# Minibinder mutants against a Bacteroidota DNA ligase

The target was a non-homologous end-joining DNA ligase from Bacteroidota, or possibly one domain of it.

Target sequence: MKTEDIVQIDRHQLTITNVDKIYFPKDKITKGDVIAYYDMMAPVILPYLKDRPLSLKRNPNGINDKGFYHKDAGENAPKYVKVFPEFSPSSNKTVDYIVCNNKATLIYLANLGCIEMNPWNSTTRSPDKPTYMIIDIDPSPKNTFDQVVSVAQAVQEVLNNAGAIAYPKTSGATGIHVYMPLANKYDYELVREFGRIVATMVNEMLPGMTSIERSLKKRGNKIYVDFLQNSKGQTLASAYSLRPRDGATVSSPLLWKEVKAGLHPSQFTIHNIQKRVKKLGDLFFMVLKEGNNLKTCLKNLGY

Starting binder: MSERRRRRRLVRFGGFWFFSSDSSEELEDFAEFYSLFDVDVLKEYYVDSEDLEGAKSAEELVRILRRRLRR

Predicted starting complex, target first:
């Protein structure tokens, strides 16, 4: 049954619809609960979305439906929704990418059924120079999360040997993302080449467990150490984004000391992330402020 | 004791819209959580935050929001 509520967010009206609709059937979590999550968590997640073109994963019929990706704001987006026009080779046209710089936009997106927010690694002011490098640790279905933890620890070791500071988060699904802040100083090509070097060294440390091959056929049951996401227009779930999965898991920043046996992404959910932030603060904030010297890091690894 | 599976509904609190079980405890939790953040960061992320520009701390901002709710 359809329901509508008209709300004001600051001085703008937004029609909120279907707040009682079940999005997570096993957890009995509604669309309204998702909107409330982003309403509460806005000051925590918005820094990670600010001035970044988005790829939105929308599940307006709940997580058991396939859902779809959405990038183009379209003509009917409210005026407070910022856009970034950019040519999309895959669409062969200019796309008005949605940019989420304020709470009104965030709630607008949640009301569209967006559960998962996926920003670019670069900002609209520096679209060719990512803020950070990401190593995406992507397991096969046969891998355990303790194996994912082992790979994350190997990534940390390589980056430590490079003299780099890096920050981990759960993907909120099955893996771990490791972010190395770069302060928009380097183009995607150099960043991706550094990521390849890191992934190769991790593969040499754990050759039976990992692959750097994108092809599913070639990697078998190995954990993919993915550096290819360091490309313009590629996205991963934002820190603090919900995921459309049973348990309503959140992509949660971690302390490195938490990256140990027994860690599991299901431990961080819509129900507990606020309390975690109250206790620990935002563990991920420095990915937006720091800048590793990539030239020095390359030299330290022998390049 | 906290109630399990409390129904959430849309409520207005100081110019913001929140989901709550109509419990003043949940509205206070929201206000307490926001008071943890830098007021300048909070102001930056709101559309038409003109009437909140005078707040000099997150605590003051939250106090202004609570006063509007209780009028």
């Amino acid at each position: 049954m359809k329901t509508e509520d008209i709300v004001q967010i600051d001085r703008h009206q937004l029609t909120i619809t279907n707040v009682d609709k079940i999005y997570f059937p096993k957890d009995k979590i509604t669309k309204g609960d998702v909107i409330a999550y982003y309403d509460m968590m806005a000051p925590v997640i918005l820094p990670y979305l600010k001035d970044r073109p988005l790829s939105l994963k929308r599940n307006p019929n709940g997580i058991n439906d396939k859902g779809f990706y959405h990038k183009d704001a379209g003509e009917n987006a409210p005026k407070y929704v910022k856009v970034f026009p950019e040519f999309s080779p895959s669409s062969n046209k200019t796309v008005d990418y949605i940019v989420c710089n304020n709470k009104a936009t965030l709630i607008y997106l949640a009301n569209l059924g967006c559960i998962e927010m996926n920003p670019w690694n670069s900002t609209t002011r520096s679209p060719d120079k990512p803020t950070y490098m990401i190593i995406d640790i992507d397991p096969s279905p046969k891998n355990t999360f303790d194996q994912v933890v082992s790979v994350a620890q190997a990534v940390q070791e390589v980056l430590n040997n490079a003299g780099a500071i890096a920050y981990p988060k759960t993907s909120g699904a099955t893996g771990i993302h490791v972010y190395m802040p770069l302060a928009n100083k380097y183009d995607y090509e150099l960043v991706r080449e550094f990521g390849r070097i890191v992934a190769t060294m991790v593969n040499e440390m754990l050759p039976g467990m990992t692959s750097i091959e994108r092809s599913l056929k070639k990697r078998g049951n190995k954990i993919y150490v993915d550096f290819l996401q360091n490309s313009k227009g590629q996205t991963l779930a934002s820190a603090y984004s919900l995921r459309p999965r049973d348990g309503a898991t959140v992509s949660s920043p971690l302390l490195w000391k938490e990256v140990k046996a027994g860690l599991h992404p299901s431990q961080f959910t819509i129900h507990n992330i606020q309390k975690r932030v109250k206790k620990l603060g935002d563990l991920f904030f420095m990915v937006l402020k720091e800048g590793n010297n990539l030239k020095t890091c390359l030299k330290n690894l022998g390049y | 004791m906290s109630e399990r599976r409390r129904r959430r509904r849309l409520v207005r609190f100081g110019g913001f819209w929140f989901f709550s079980s109509d419990s003043s405890e949940e509205l206070e939790d929201f206000a307490e959580f926001y008071s943890l953040f830098d007021v300048d960061v909070l102001k930056e992320y709101y559309v038409d935050s003109e009437d909140l520009e005078g707040a000099k701390s997150a605590e003051e901002l939250v106090r202004i929001l609570r006063r509007r709710l209780r009028r």

All structures and outcomes here were computed, and none was measured in an assay.

## 1. F18->L, F30->Y, E44->L and Y46->L

With F18->L, F30->Y, E44->L and Y46->L in the binder, predicted binding was weaker, and the starting design remained the reference. Binder F18 had rested against target D39, and F30, on the first helix, against target D39 and M40. On the second helix, E44 had formed a salt bridge with target K50, while Y46 lay against target D10 and K103.

The mutant could not be placed reliably, so its new contacts were unknown. Losing two aromatic rings and a charge pair plausibly hurt, but no single change could be blamed.

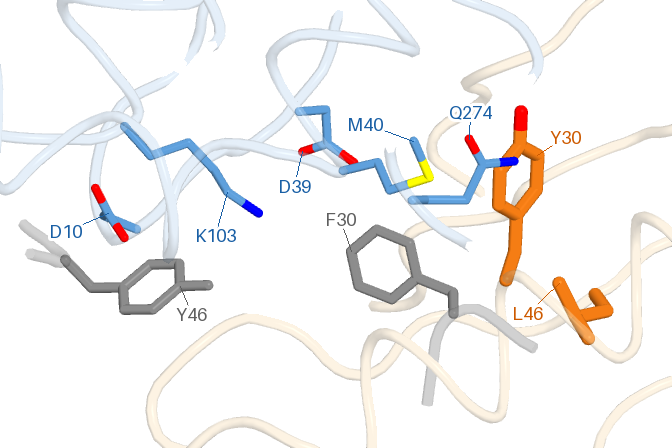
F30->Y and Y46->L are shown with target D10, D39, M40, K103 and Q274, with old side chains in gray, new ones in orange and target residues in blue. In every panel, a dashed line is a polar contact in that particular model; some don't hold up in repeat predictions, and the text doesn't count them.

## 2. R12->S, W17->L, F30->L and D40->S

The combination of R12->S, W17->L, F30->L and D40->S raised computed binding greatly and became the reference. The binder shifted on the target. On its first strand, R12 had only grazed target Q8, whereas S12 sat against target V7 and hydrogen-bonded to the Q8 backbone.

On the second strand, W17 had covered target V7, Q8 and I9 and bonded to that same backbone. L17 kept V7 and I9, reached target D39 and I107, and made a backbone hydrogen bond to D39. Binder L30 retained target M40 but left D39, and position 40 made no lasting contact as either residue.

Elsewhere, binder R7 gained a salt bridge to target D5, and R8 one to target D20, while binder D29 lost a hydrogen bond to target Q274. Smaller side chains may have let the strands settle more snugly, although the credit belonged to the whole set.

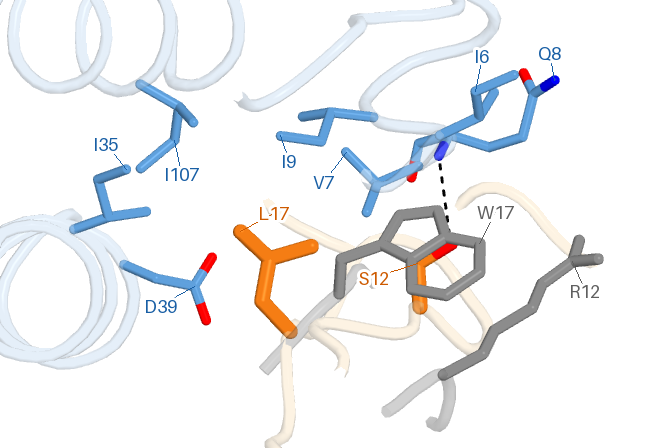
W17->L and R12->S are shown with target V7, Q8, I9, I35, D39 and I107.

## 3. R8->Y and Y45->F

Predicted affinity decreased sharply with R8->Y and Y45->F, so the reference was kept. Binder R8, in a loop before the first strand, had formed salt bridges with target D20 and D33 and a hydrogen bond with target T30. Y45, on the second helix, had leaned on target P43 and L46.

No dependable pose emerged. Phenylalanine preserves the ring at 45, whereas tyrosine at 8 cannot supply the positive charge that suits an acidic patch. That made R8->Y the likelier cause, though it was not tested alone.

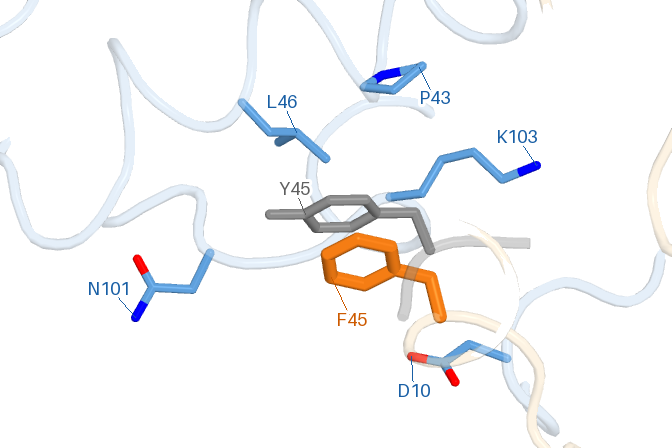
Y45->F is overlaid on the reference pose, with target D10, P43, L46, N101 and K103.

## 4. D51->E

The single change D51->E gave stronger predicted binding and was carried forward. Neither side chain at this position on the binder's third helix touched the target consistently. The differences lay elsewhere: binder L10 traded its side-chain contacts with target D5 and I16 for target I35, and binder D48 came against target Q8. Glutamate generally suits a helix better than aspartate, so an indirect effect through the fold was plausible.

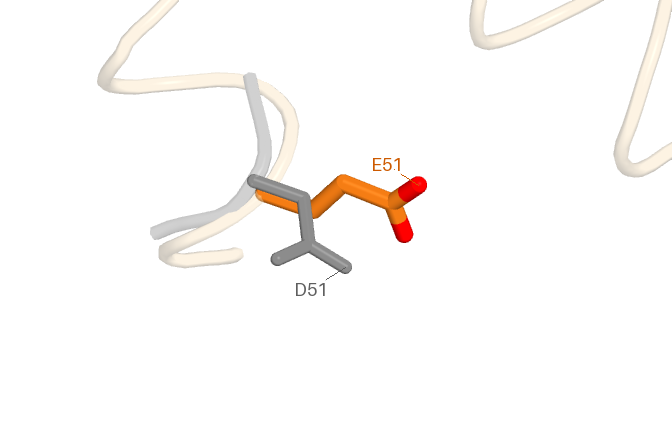
D51->E is shown, with no target residue close enough to draw.

## 5. R8->A, R9->H, F19->E and F37->Y

For the mutant carrying R8->A, R9->H, F19->E and F37->Y, computed binding went down steeply. The reference stayed. Binder R8 had engaged target D20, T30 and D33, while R9 had merely brushed target D5. F19, on the second strand, had lain over target G32, D33 and A36, and F37, in a loop, over target P43 and V44.

The mutant's position was too uncertain to read. Alanine removed the charge facing D33, and glutamate at 19 would have put a negative charge near that same acid in place of a ring. Either could have been costly, as could a hydroxyl at the nonpolar site of F37.

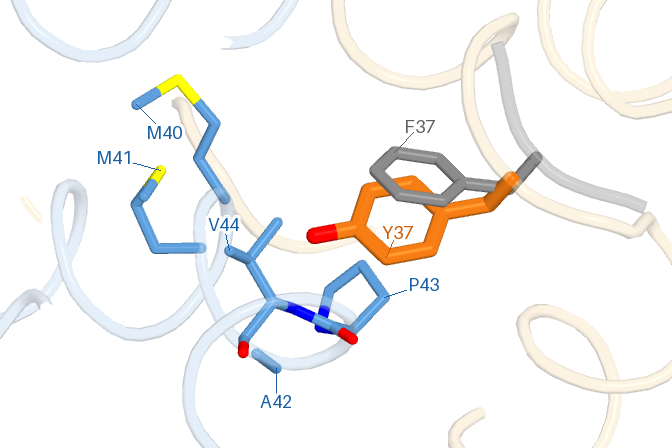
F37->Y is overlaid on the reference pose, with target M40, M41, A42, P43 and V44.

## 6. V11->T and F16->M

Together, V11->T and F16->M made predicted binding much weaker and were dropped. Both strand positions were marginal before and after, with binder residue 11 skimming target V7 and residue 16 skimming target D39 and K103.

Other binder residues moved. L10 slipped from target I35 back to D5 and I16, F19 exchanged target A36 for V19, and D48 lost its hydrogen bond to target Q8. The mutated residues' own contacts did not explain so large a loss. Perhaps V11, F16 or both helped hold the strands in place.

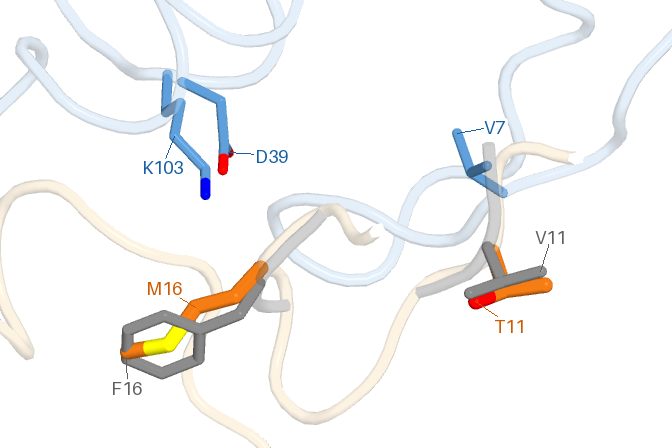
F16->M and V11->T are shown with target V7, D39 and K103.

## 7. L27->I and E32->D

Predicted affinity decreased when L27->I and E32->D were introduced into the binder's first helix, and the reference was retained. Position 27 had no persistent target contact in either form. E32 had both lain along target K278 and formed a salt bridge with it, while the shorter D32 kept only the salt bridge. Binder D48 also lost its hold on target Q8. Reduced reach may have mattered, but both new residues are also poorer helix formers than those they replaced.

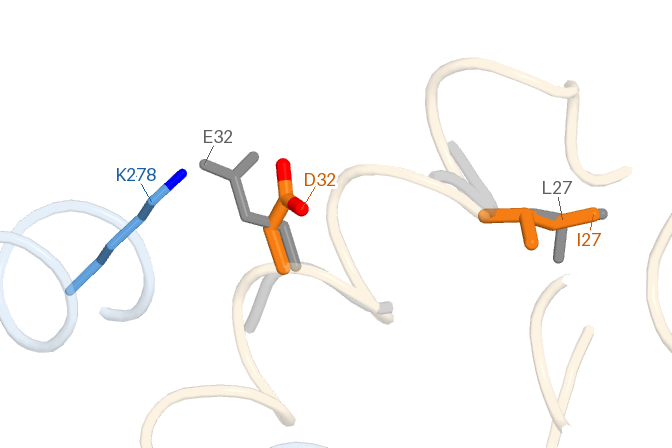
E32->D and L27->I are shown with target K278.

## 8. L10->I, G15->D, L17->Y and D48->E

The changes L10->I, G15->D, L17->Y and D48->E brought a large fall in computed binding, and none was kept. Binder L10 had touched target V19 and I35 and made a backbone hydrogen bond to target D5. G15, in the turn between the strands, had bonded through its backbone to target K103. L17 had nestled among target V7, I9, D39 and I107, and D48 had hydrogen-bonded to target Q8 and the backbone of target R11.

No trustworthy complex resulted. Tyrosine may have been too bulky for the site leucine occupied, or the turn may have needed glycine's flexibility, but this mutant could not separate the possibilities.

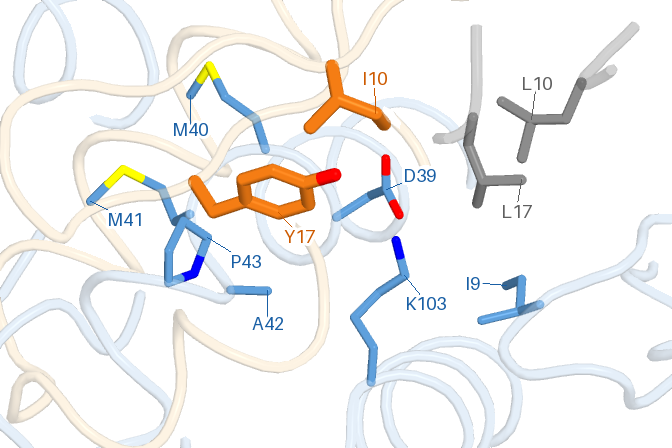
L17->Y and L10->I are overlaid on the reference pose, with target I9, D39, M40, P43 and K103.

## 9. R63->E

With R63->E, predicted binding was essentially unchanged, and the reference kept its arginine. This position on the binder's fourth helix stayed clear of the target, which probably explained why a charge reversal was tolerated. Binder R9 gained contact with target D5, and binder D48 lost some contact with target Q8, to no evident net effect.

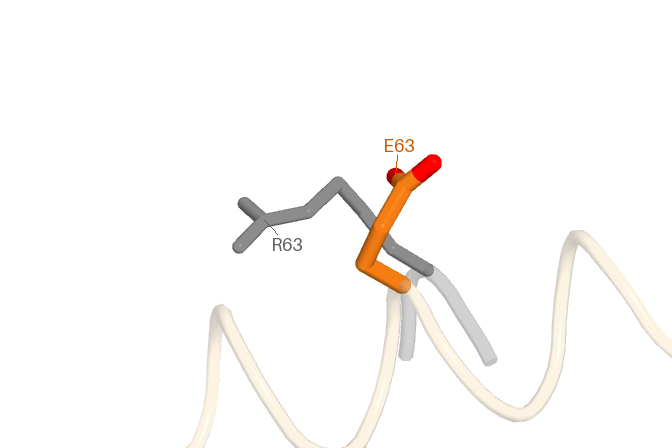
R63->E is shown, with no target residue within drawing range.

## 10. R8->Y, F19->H, F37->N and D48->H

Combining R8->Y, F19->H, F37->N and D48->H decreased predicted affinity greatly, leaving the reference in place. Binder R8 lost the charge it had presented to target D20 and D33. Polar side chains replaced the rings of F19, over target G32 and A36, and F37, over target P43 and V44. Histidine replaced the aspartate beside target Q8, D10 and R11. The mutant had no well-defined placement, perhaps because several separate parts of the interface were disturbed at once.

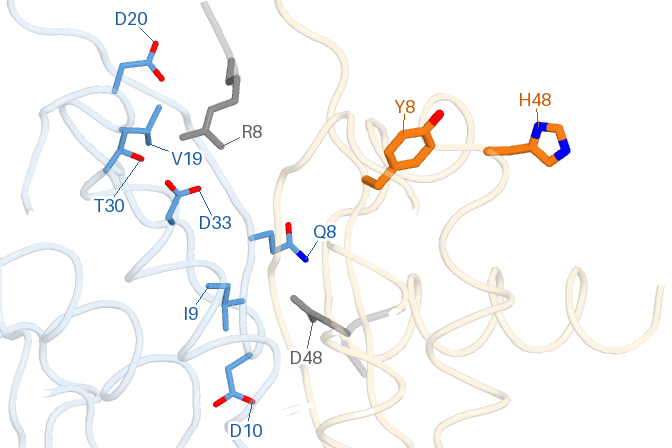
D48->H and R8->Y are overlaid on the reference pose, with target Q8, D10, D20, T30 and D33.

## 11. D38->P and A58->S

Computed binding went up with D38->P and A58->S, and this mutant became the reference. Neither binder position held a stable contact with the target before or after, so contacts did not explain the gain. Proline might have stiffened the loop next to binder F37, but a contribution from S58 on the fourth helix could not be excluded.

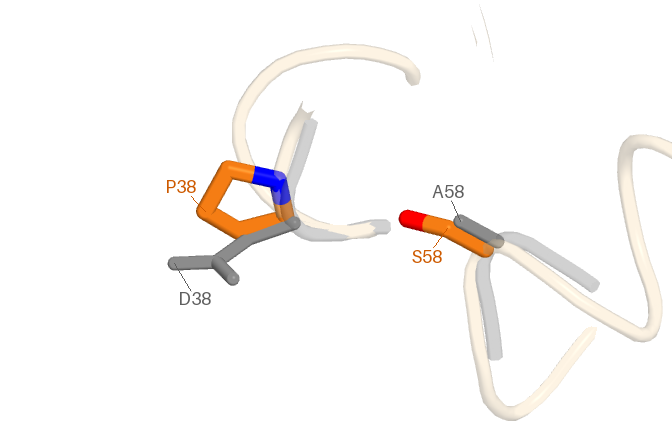
D38->P and A58->S are shown, with no target residue near enough to include.

## 12. D22->L and L36->S

The pair D22->L and L36->S increased predicted affinity and was carried forward. Binder loop position 22 remained away from the target. On the first helix, L36 had pressed against target K278, which S36 scarcely reached. Binder E32 regained close contact with that lysine, while binder D29 lost a backbone hydrogen bond to target Q274. The smaller serine may have left room for E32 and K278 to lie together, though D22->L could also have contributed.

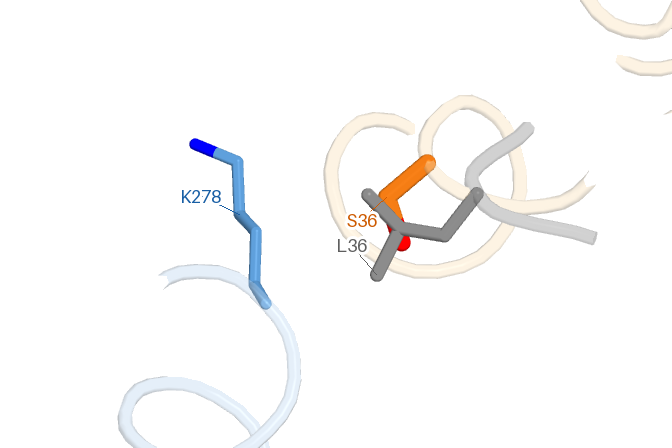
L36->S is shown with target K278.

## 13. S57->T

The change S57->T left computed binding about where it was and was not adopted. Neither residue, in the loop before the binder's fourth helix, engaged the target steadily, so the extra methyl group presumably had little to affect.

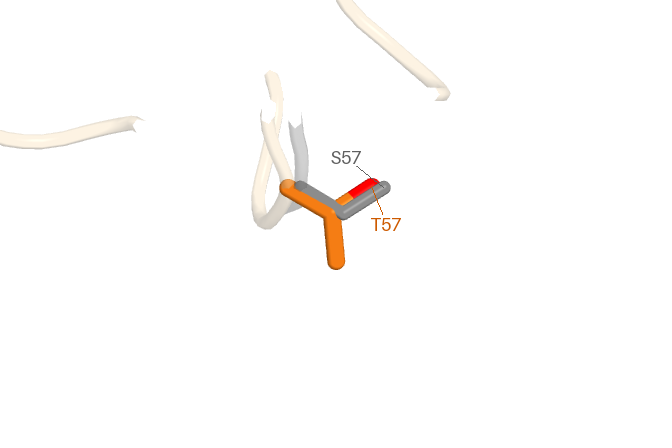
S57->T is shown, with no target residue close enough to appear.

## 14. R8->E, E32->L, F33->L and S36->G

Predicted binding was far weaker with R8->E, E32->L, F33->L and S36->G, and the reference stood. Binder R8 had bonded to target T30 and D33, and E32 had paired with target K278. F33 had sat against target M40, Q274 and V277, while S36 only grazed K278.

The mutant could not be positioned with confidence. Glutamate at 8 would be expected to repel D33, and leucine at 32 cannot form a salt bridge. A smaller side chain at 33 and a glycine in the helix may have added to the loss.

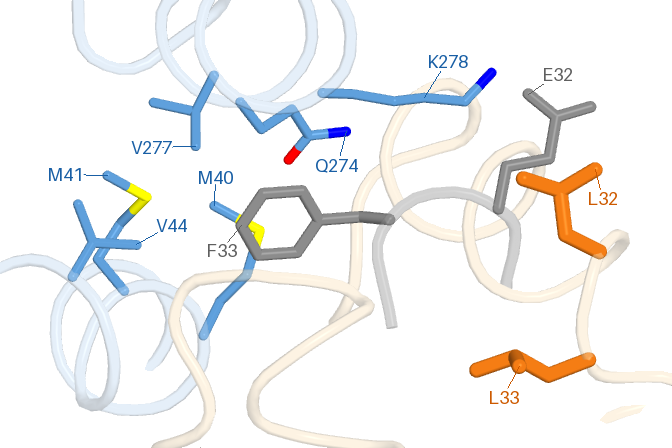
F33->L and E32->L are overlaid on the reference pose, with target M40, M41, V44, Q274, V277 and K278.

## The best design

Mutant 12 was the best overall, with a confidently modelled interface and far stronger predicted binding than the start. It carried R12->S, W17->L, D22->L, F30->L, L36->S, D38->P, D40->S, D51->E and A58->S.

Final binder: MSERRRRRRLVSFGGFLFFSSLSSEELEDLAEFYSSFPVSVLKEYYVDSEELEGAKSSEELVRILRRRLRR

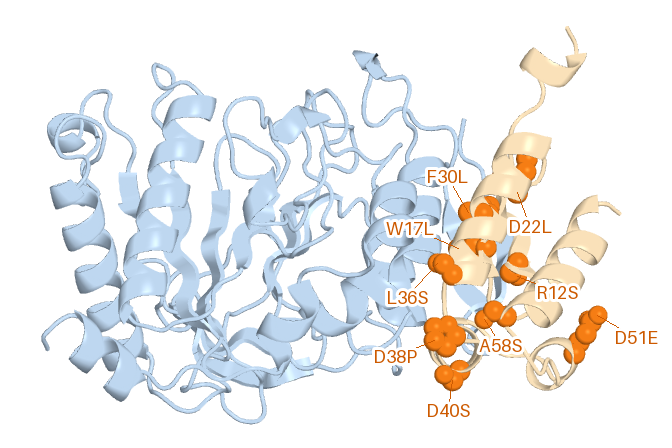
The whole final complex is shown with the target in pale blue, the binder in pale orange and side chains that differ from the start as orange spheres.

## What this target wants from a binder

The predictions favored compact side chains where the binder's strands met the target: L10 against target V19 and I35, S12 beside target V7 and Q8, and L17 among target V7, I9 and I107. Binder L10, G15 and L17 also supplied backbone hydrogen bonds.

Rings covered the target's helical surface, with binder F19 on target G32 and A36, F33 on M40 and V277, F37 on P43 and V44, and Y45 on P43 and L46. Binder L30 and Y34 also met target M40, and Y46 hydrogen-bonded to the backbone of target D39 and M40.

Around these, the favored designs placed binder R7 and R8 opposite target D5 and D33, E32 opposite target K278, and D48 within hydrogen-bonding reach of target Q8, D10 and R11.

The predictions argued against removing the positive charge at binder position 8, putting polar residues at 19 or 37, shortening E32, or altering V11 and F16 together. Each of these warnings came from combined changes, so none was established for a single residue. Positions away from the target also mattered, since E51 alone, and P38 with S58, increased predicted affinity without any steady contact of their own.